The target is a DUF1792 domain-containing protein from Helicobacter sp. MIT 03-1614, possibly just one domain of it. The site comprises an exposed strand, the long loop leading into it and parts of nearby helices. The structures and effects on binding described here are all computed predictions, not measurements.

Target sequence: MKKYLVPHKEYGATEMSQIYATLEKYDFERHYALLKQLFVDKKIVVICGDKVLANVQYSIFEGVKEIFYIYGATKHAYQGVPRLKEQILKFSKDYVLIFALGPAGKALGYEMFKLGYRVLDIGHSIKDYDAYKRNVKMDLQGIAEFFAPDE

Starting binder, a 79-residue minibinder: GPLRIEAEHRRMPNATQVTLRVRDEDGREYEYPVLVLASVGRVRIAPQNDDRRLELEVRASPDGRRVEVRLLERERRRR

Here is the predicted structure of the unmutated complex.
């Protein structure tokens, strides 16, 4: 996990975010076990879209000590970044920041990393993990719609 | 009108799914889904898609039959 989740220190690669949705054969259980180890027993702040948790039955965050969600808009997210940053700065650096907000989230996540936070950008892993646990597969159109930003 | 917050909940494996329905003073309605893990018992959220920031705490009993919502913080409406 350390090599492909944190290739250059304290932030992970986004390529892992849709592995269940796009791969037919893979050691999904090992993948998600290793990802979860990065935040187990940690206090986390999750920066994500306000509809990403709709219909989610299985949380990838099982095992964390505390969760705070900061909901941002997944569309036009660049306009909301200063407000998100203000909220994040209220948390001490012993919180792990978890971004699931698309391109604007990646830029903000890197900025917060430079300020001394531990940062993980997990891309679409919230919905991908839920689909894995529910044993739900979709075609390419369903994948695009399932992971589409909210309007 | 006054700020109103209602919650609907449903038991899930190892969690309680909670849907918060919020009506602000201007009558706008918002829906915020959360998942309260049984192992943690609570979750906090800061929605950003209304004119005023809300900070809410949602607690759920381990069996998912009881849910409590608290308003922790509320910022002034932007002008």
């Amino acid at each position: 996990m350390k090599k492909y989740l944190v290739p250059h220190k304290e932030y992970g690669a986004t390529e892992m975010s849709q592995i269940y949705a796009t791969l037919e054969k893979y050691d999904f259980e090992r993948h998600y076990a290793l990802l979860k180890q990065l935040f187990v027993d940690k206090k986390i702040v999750v920066i994500c879209g306000d509809k990403v948790l709709a219909n989610v039955q299985y949380s990838i965050f099982e095992g964390v000590k505390e969760i705070f969600y900061i909901y941002g808009a997944t569309k036009h997210a660049y306009q909301g970044v200063p407000r998100l940053k203000e909220q994040i700065l209220k948390f001490s650096k012993d919180y792990v920041l978890i971004f699931a907000l698309g391109p604007a989230g990646k830029a903000l996540g890197y900025e917060m990393f430079k300020l001394g936070y531990r940062v993980l950008d997990i891309g679409h892993s919230i919905k991908d993990y839920d689909a894995y646990k529910r044993n739900v597969k979709m075609d390419l159109q369903g994948i695009a719609e399932f992971f589409a930003p909210d309007e | 009108g006054p700020l109103r917050i209602e919650a609907e909940h449903r038991r899930m494996p190892n969690a309680t799914q909670v849907t918060l329905r919020v009506r602000d003073e201007d009558g706008r309605e918002y829906e915020y889904p959360v998942l309260v893990l049984a192992s943690v018992g609570r979750v906090r959220i800061a929605p950003q898609n209304d004119d005023r920031r809300l900070e809410l705490e949602v607690r759920a009993s381990p069996d998912g039959r009881r849910v409590e919502v608290r308003l922790l913080e509320r910022e002034r409406r932007r002008r």

The binder's fourth strand pairs backbone to backbone with the target strand running from E66 to Y71, while its first three strands meet the target's loop, A54 to K65. Each design modifies the best one so far, called the working design, and is compared with it. All changes are to the binder.

The first design combines R42H, in the fourth strand, with P47Y, in the following loop, and is expected to hurt binding. Both positions only graze the target, before and after. Between them, however, binder R44 loses its backbone hydrogen bond to target I67 and binder A46 leaves target F68. The pairing may be loosened, though neither change can be singled out.

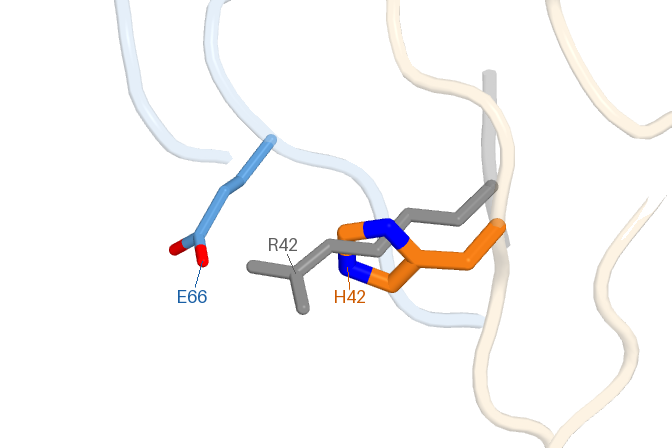
R42H beside target E66, with the old side chain in gray, the new one in orange and the target in blue. Here and below, any dashes link polar atoms that lie close in one sampled model; the text goes by what most predictions agree on, which may be fewer bonds.

A15N, in the second strand, is expected to help. Alanine makes no lasting contact, whereas asparagine hydrogen-bonds to the backbone of target Q57. Binder P13 and N14 also gain contacts along target Q57 to S59. A short amide suits a loop with exposed backbone, and probably steadies its neighbors there. This becomes the working design.

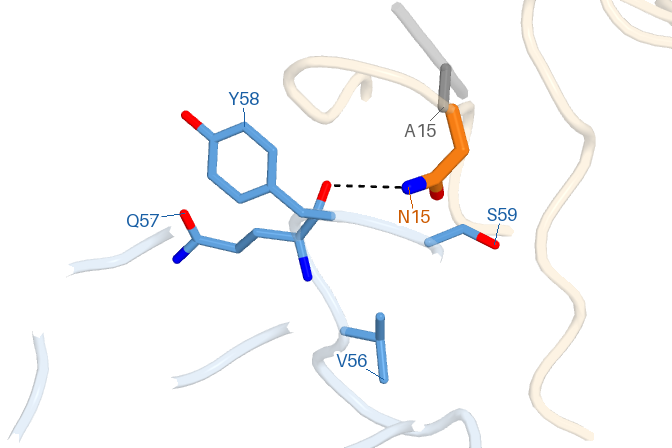
A15N with target V56, Q57, Y58 and S59.

With V43F, in the fourth strand, the expected effect is harmful. Valine nestles against target I67 and Y69, but phenylalanine meets F68 instead, and binder I45 also loses Y69. The ring seems too bulky for the space valine fills.

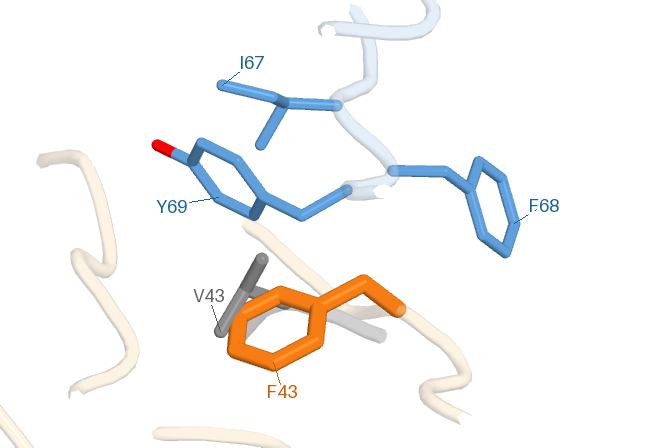
V43F with target I67, F68 and Y69.

I45Q in the same strand, together with N49D in the next loop, is expected to hurt. Isoleucine lies against target Y69 and Y71, while glutamine merely brushes Y71, and binder A46 loses its backbone bond to that tyrosine. Position 49 gives up a faint contact with target R83. Lost hydrophobic packing is the likelier cause, but the changes are not separated.

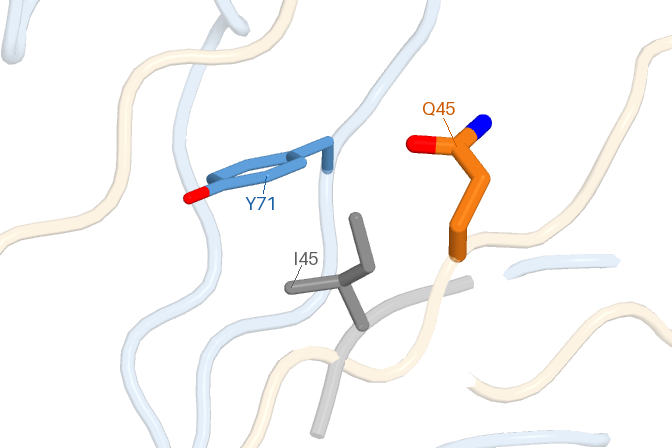
I45Q near target Y71, with the old binder laid onto the new pose.

P33R, in the third strand, is expected to weaken binding. Proline touches target D50, K51, L53 and A54. Arginine keeps the backbone bond to target Y71 and adds a hydrogen bond to the backbone of A54, but lets go of D50 and K51. The compact ring apparently fits this helical turn better than a flexible chain does.

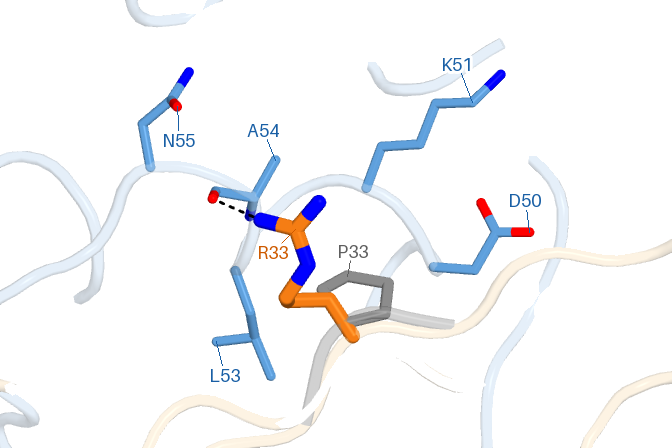
P33R with target D50, K51, L53, A54 and N55.

Further along that strand, L35R is expected to hurt badly. Leucine rests against target L53 and V56, and with arginine the binder has no reliable placement. A long, charged side chain may be hard to accommodate beside these nonpolar residues.

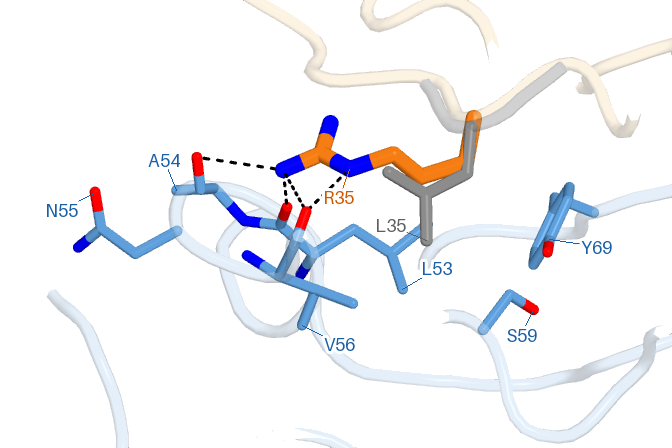
L35R with target L53, V56, S59 and Y69.

R74K, in the sixth strand, is expected to make no real difference. Neither side chain holds a contact with the target, and the charge is conserved. The working design keeps arginine.

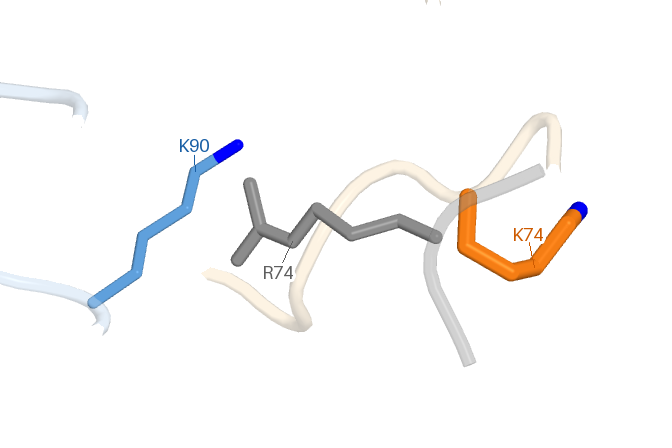
R74K with target K90.

The next design joins L35Q, A46I and R53L, in the third, fourth and fifth strands, and is expected to help. Glutamine stays against target L53 and adds a hydrogen bond to the backbone of V56. Isoleucine preserves the backbone bonds to target Y69 and Y71, trading alanine's contact with F68 for I70, Q87 and F91. The new leucine only skims target Q87. Both the added bond and the broader hydrophobic contact could contribute, and all three changes enter the working design.

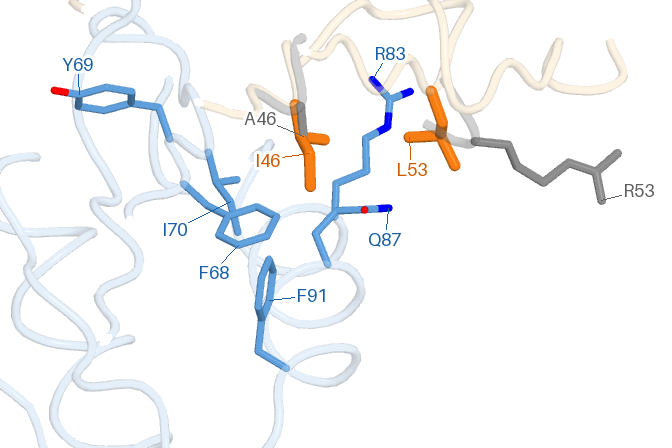
A46I and R53L with target F68, I70, R83, Q87 and F91.

Q35R returns arginine to position 35 in this new setting, and is expected to hurt. This time the binder stays docked, and arginine hydrogen-bonds to the backbone of target L53, A54 and V56, where glutamine bonds only to V56. Binder Q48 loses target G72, but the contacts do not readily explain the decline. Extra hydrogen bonds may fail to repay the cost of confining a charge.

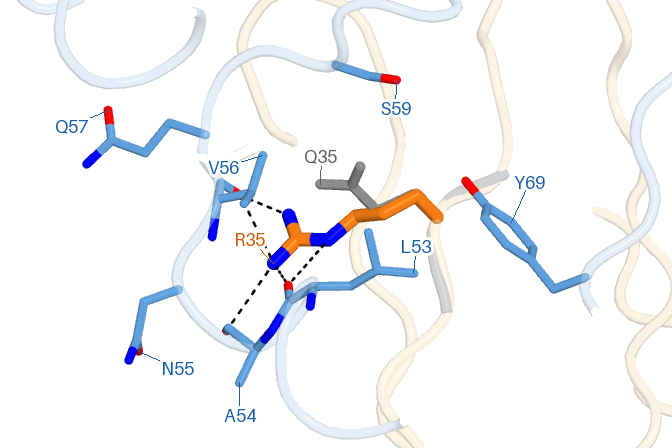
Q35R with target L53, A54, V56 and S59.

For V34T, also in the third strand, the expectation is that it helps. Valine sits at the fringe of target L53 and Y71, while threonine, of similar shape, hydrogen-bonds to Y71. Binder Q35 meanwhile leaves the backbone of target V56 and bonds to S59 and Y69. The hydroxyl seems to organize a polar network around the tyrosines, and the change is carried forward.

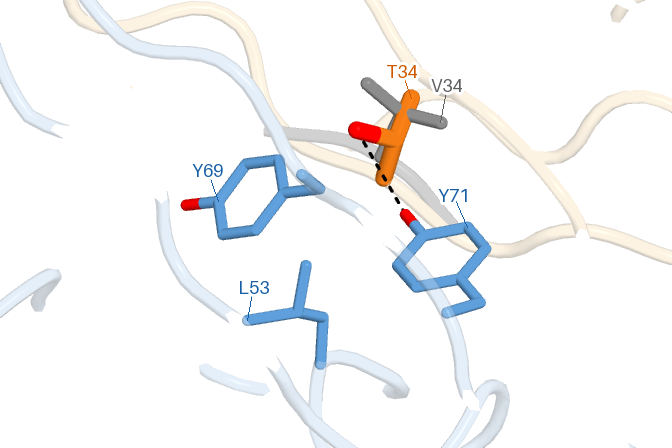
V34T with target L53, Y69 and Y71.

Pairing Q17F in the second strand with L53K in the fifth is expected to hurt. Phenylalanine leans on target A54 and N55 but cannot replace glutamine's hydrogen bond to the backbone of target L53. Lysine turns a marginal contact into a salt bridge with target E86. An exposed salt bridge may be poor compensation for that bond, though either change could be responsible.

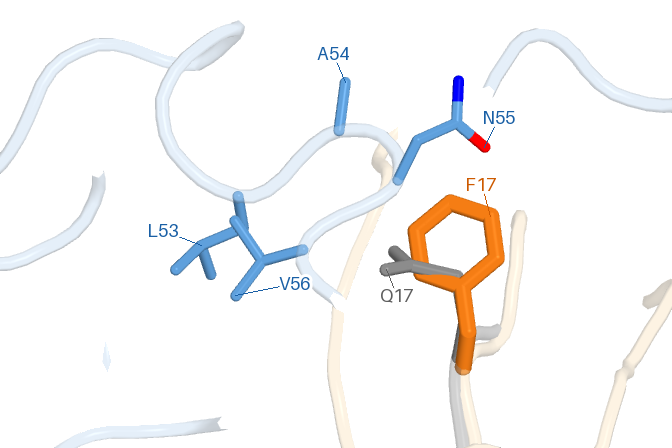
Q17F with target L53, A54, N55 and V56.

Q17G, R44W and R77Y together are expected to do severe harm, leaving no dependable model of the complex. Glycine removes the amide that bonds to target L53, and tryptophan puts a bulky ring in the pairing strand, where arginine lies along target F68. Tyrosine, in a loop, removes a positive charge near target R83, which in principle should be harmless. The blame cannot be divided.

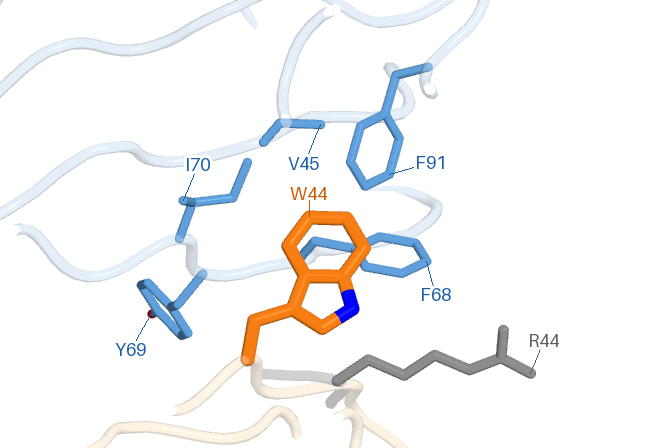
R44W with target F68, Y69, I70 and F91, the variant laid onto the earlier design's pose.

R52H and E55M, both in the fifth strand, are expected to help. Position 52 gives up a backbone hydrogen bond to target R83, position 55 gives up a light touch on F68, and neither new residue engages the target. Elsewhere, binder N15 gains a bond to the backbone of target V56, and binder Q17 settles against N55 and V56. Any benefit appears indirect, and the local contacts do not explain it. Both changes join the working design.

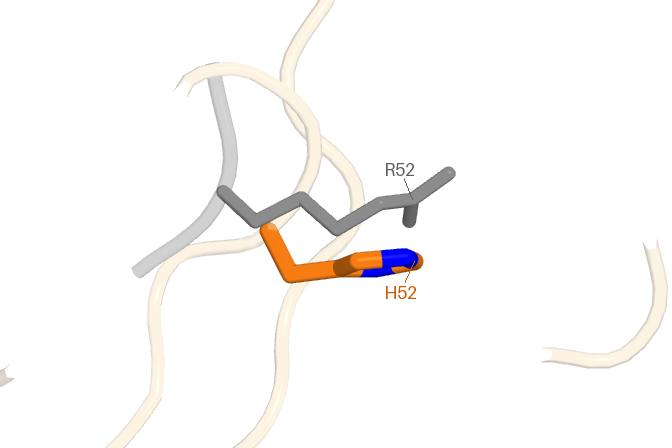
R52H, with no target residue close enough to be drawn.

L37K with R44L, in the third and fourth strands, is expected to hurt greatly. The model no longer places the binder with confidence. L37 normally fits among target F61, E62 and I67, a largely nonpolar spot that probably suits lysine poorly. Replacing R44 also alters the contact with target F68, so either change may matter.

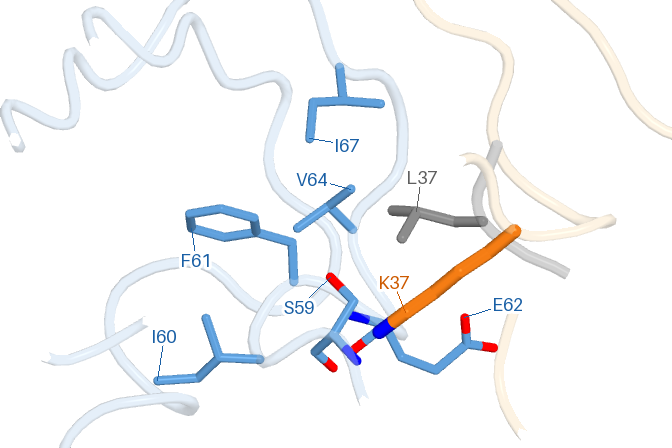
L37K with target F61, E62, V64 and I67, the variant laid onto the earlier design's pose.

V40L, in the loop before the fourth strand, is expected to be neutral. The contact slides from target V64 to K65 and E66. Binder D50 gains a salt bridge with target R83, while binder S39 loses its bond to target G63. These exchanges seem to balance, and valine stays.

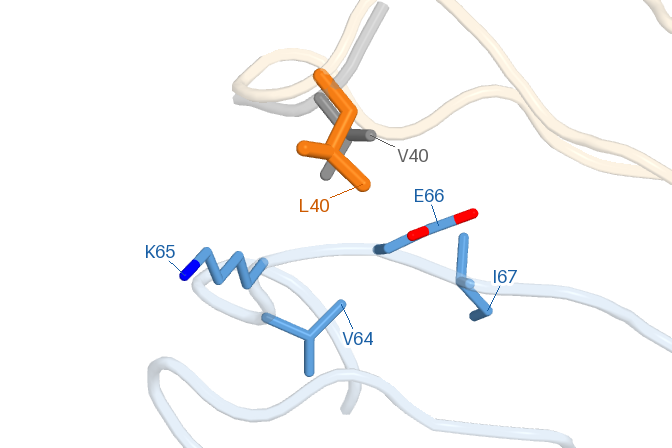
V40L with target V64, K65, E66 and I67.

Q48Y, just beyond the fourth strand, is expected to hurt substantially. Glutamine lies against target Y71, whereas tyrosine moves to G72, A73 and G80. At the other end of the interface, binder N14 loses target Y58 and S59, and binder N15 loses its bond to V56. The ring may lever the binder away from the target's loop.

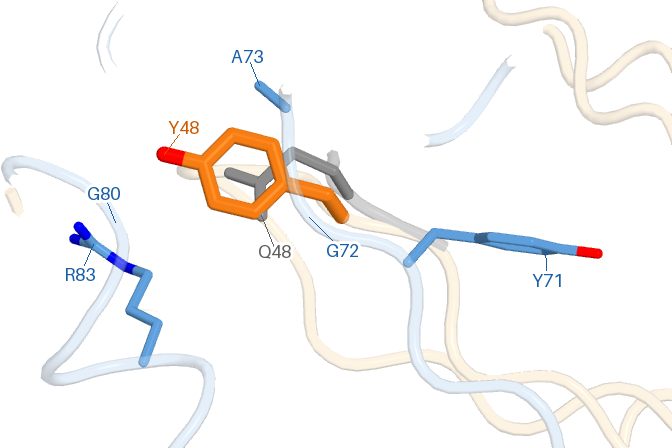
Q48Y with target Y71, G72, A73 and G80.

I45M is expected to leave binding essentially unchanged. Methionine covers target Y69 and Y71 as isoleucine does, suggesting that hydrophobic character matters more here than exact shape. Isoleucine is retained.

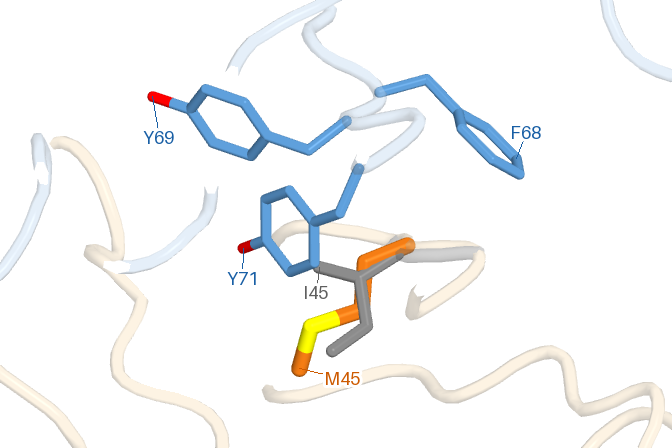
I45M with target F68, Y69 and Y71.

From M12D, in the first strand, the expected harm is large. Methionine rests on target Q57, but aspartate finds no stable partner and the binder shifts. Binder P13 loses target Q57 and Y58, and binder N14 loses its bond to S59. A short, charged side chain evidently cannot stand in for methionine in supporting this edge.

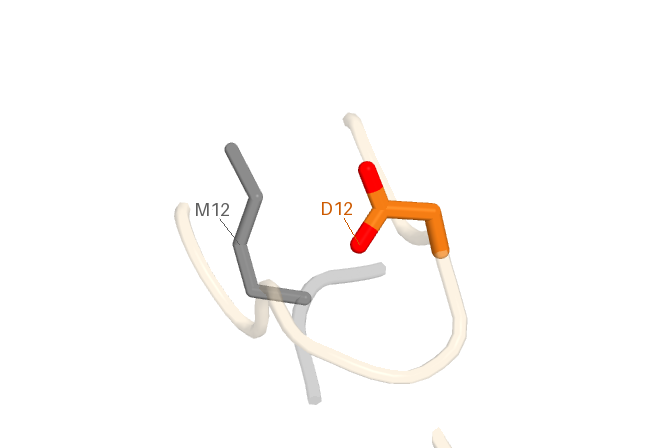
M12D, with the old binder laid onto the new pose and no target residue close enough to be drawn.

Q48Y, combined with H52I and E73R in the fifth and sixth strands, is expected to hurt severely. No trustworthy binding arrangement emerges. Binder H52 and E73 have no lasting target contacts to lose, whereas Q48 lies against target Y71. Since Q48Y is damaging by itself, it is the leading suspect.

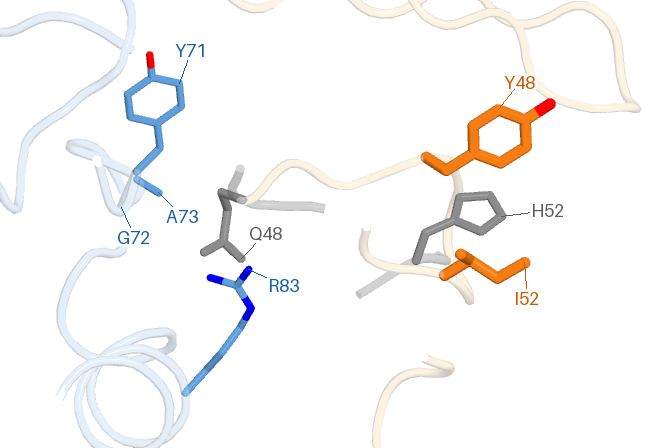
Q48Y and H52I with target Y71, G72, A73 and R83, the variant laid onto the earlier design's pose.

The best design overall carries A15N, V34T, L35Q, A46I, R52H, R53L and E55M. It is predicted to bind far better than the starting design, through a confidently modelled interface.

Final sequence: GPLRIEAEHRRMPNNTQVTLRVRDEDGREYEYPTQVLASVGRVRIIPQNDDHLLMLEVRASPDGRRVEVRLLERERRRR

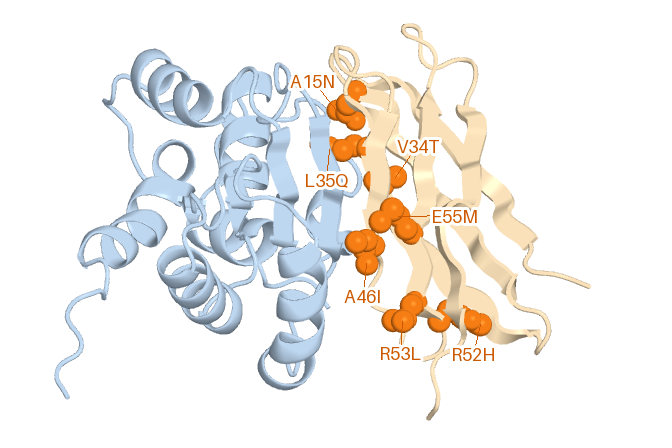
The whole final complex, with the target in pale blue, the binder in pale orange and side chains that differ from the start as orange spheres.

The predictions favor a binder that pairs its backbone with target Y69 and Y71 through positions 44 and 46, and supports that pairing with moderately sized hydrophobic side chains. Valine suits position 43, isoleucine or methionine suits 45, and isoleucine at 46 reaches target I70 and Q87. Nonpolar contacts from binder M12, P33 and probably L37 are also worth keeping.

Along the target's loop and beside its tyrosines, the predictions favor neutral hydrogen-bonding groups: asparagine at binder position 15, threonine at 34 and, on less direct evidence, glutamine at 17 and 35. They disfavor phenylalanine at 43, tyrosine in place of glutamine at 48, arginine at 33 or 35, and aspartate at 12. Conservative changes at 40 and 74 are expected to matter little.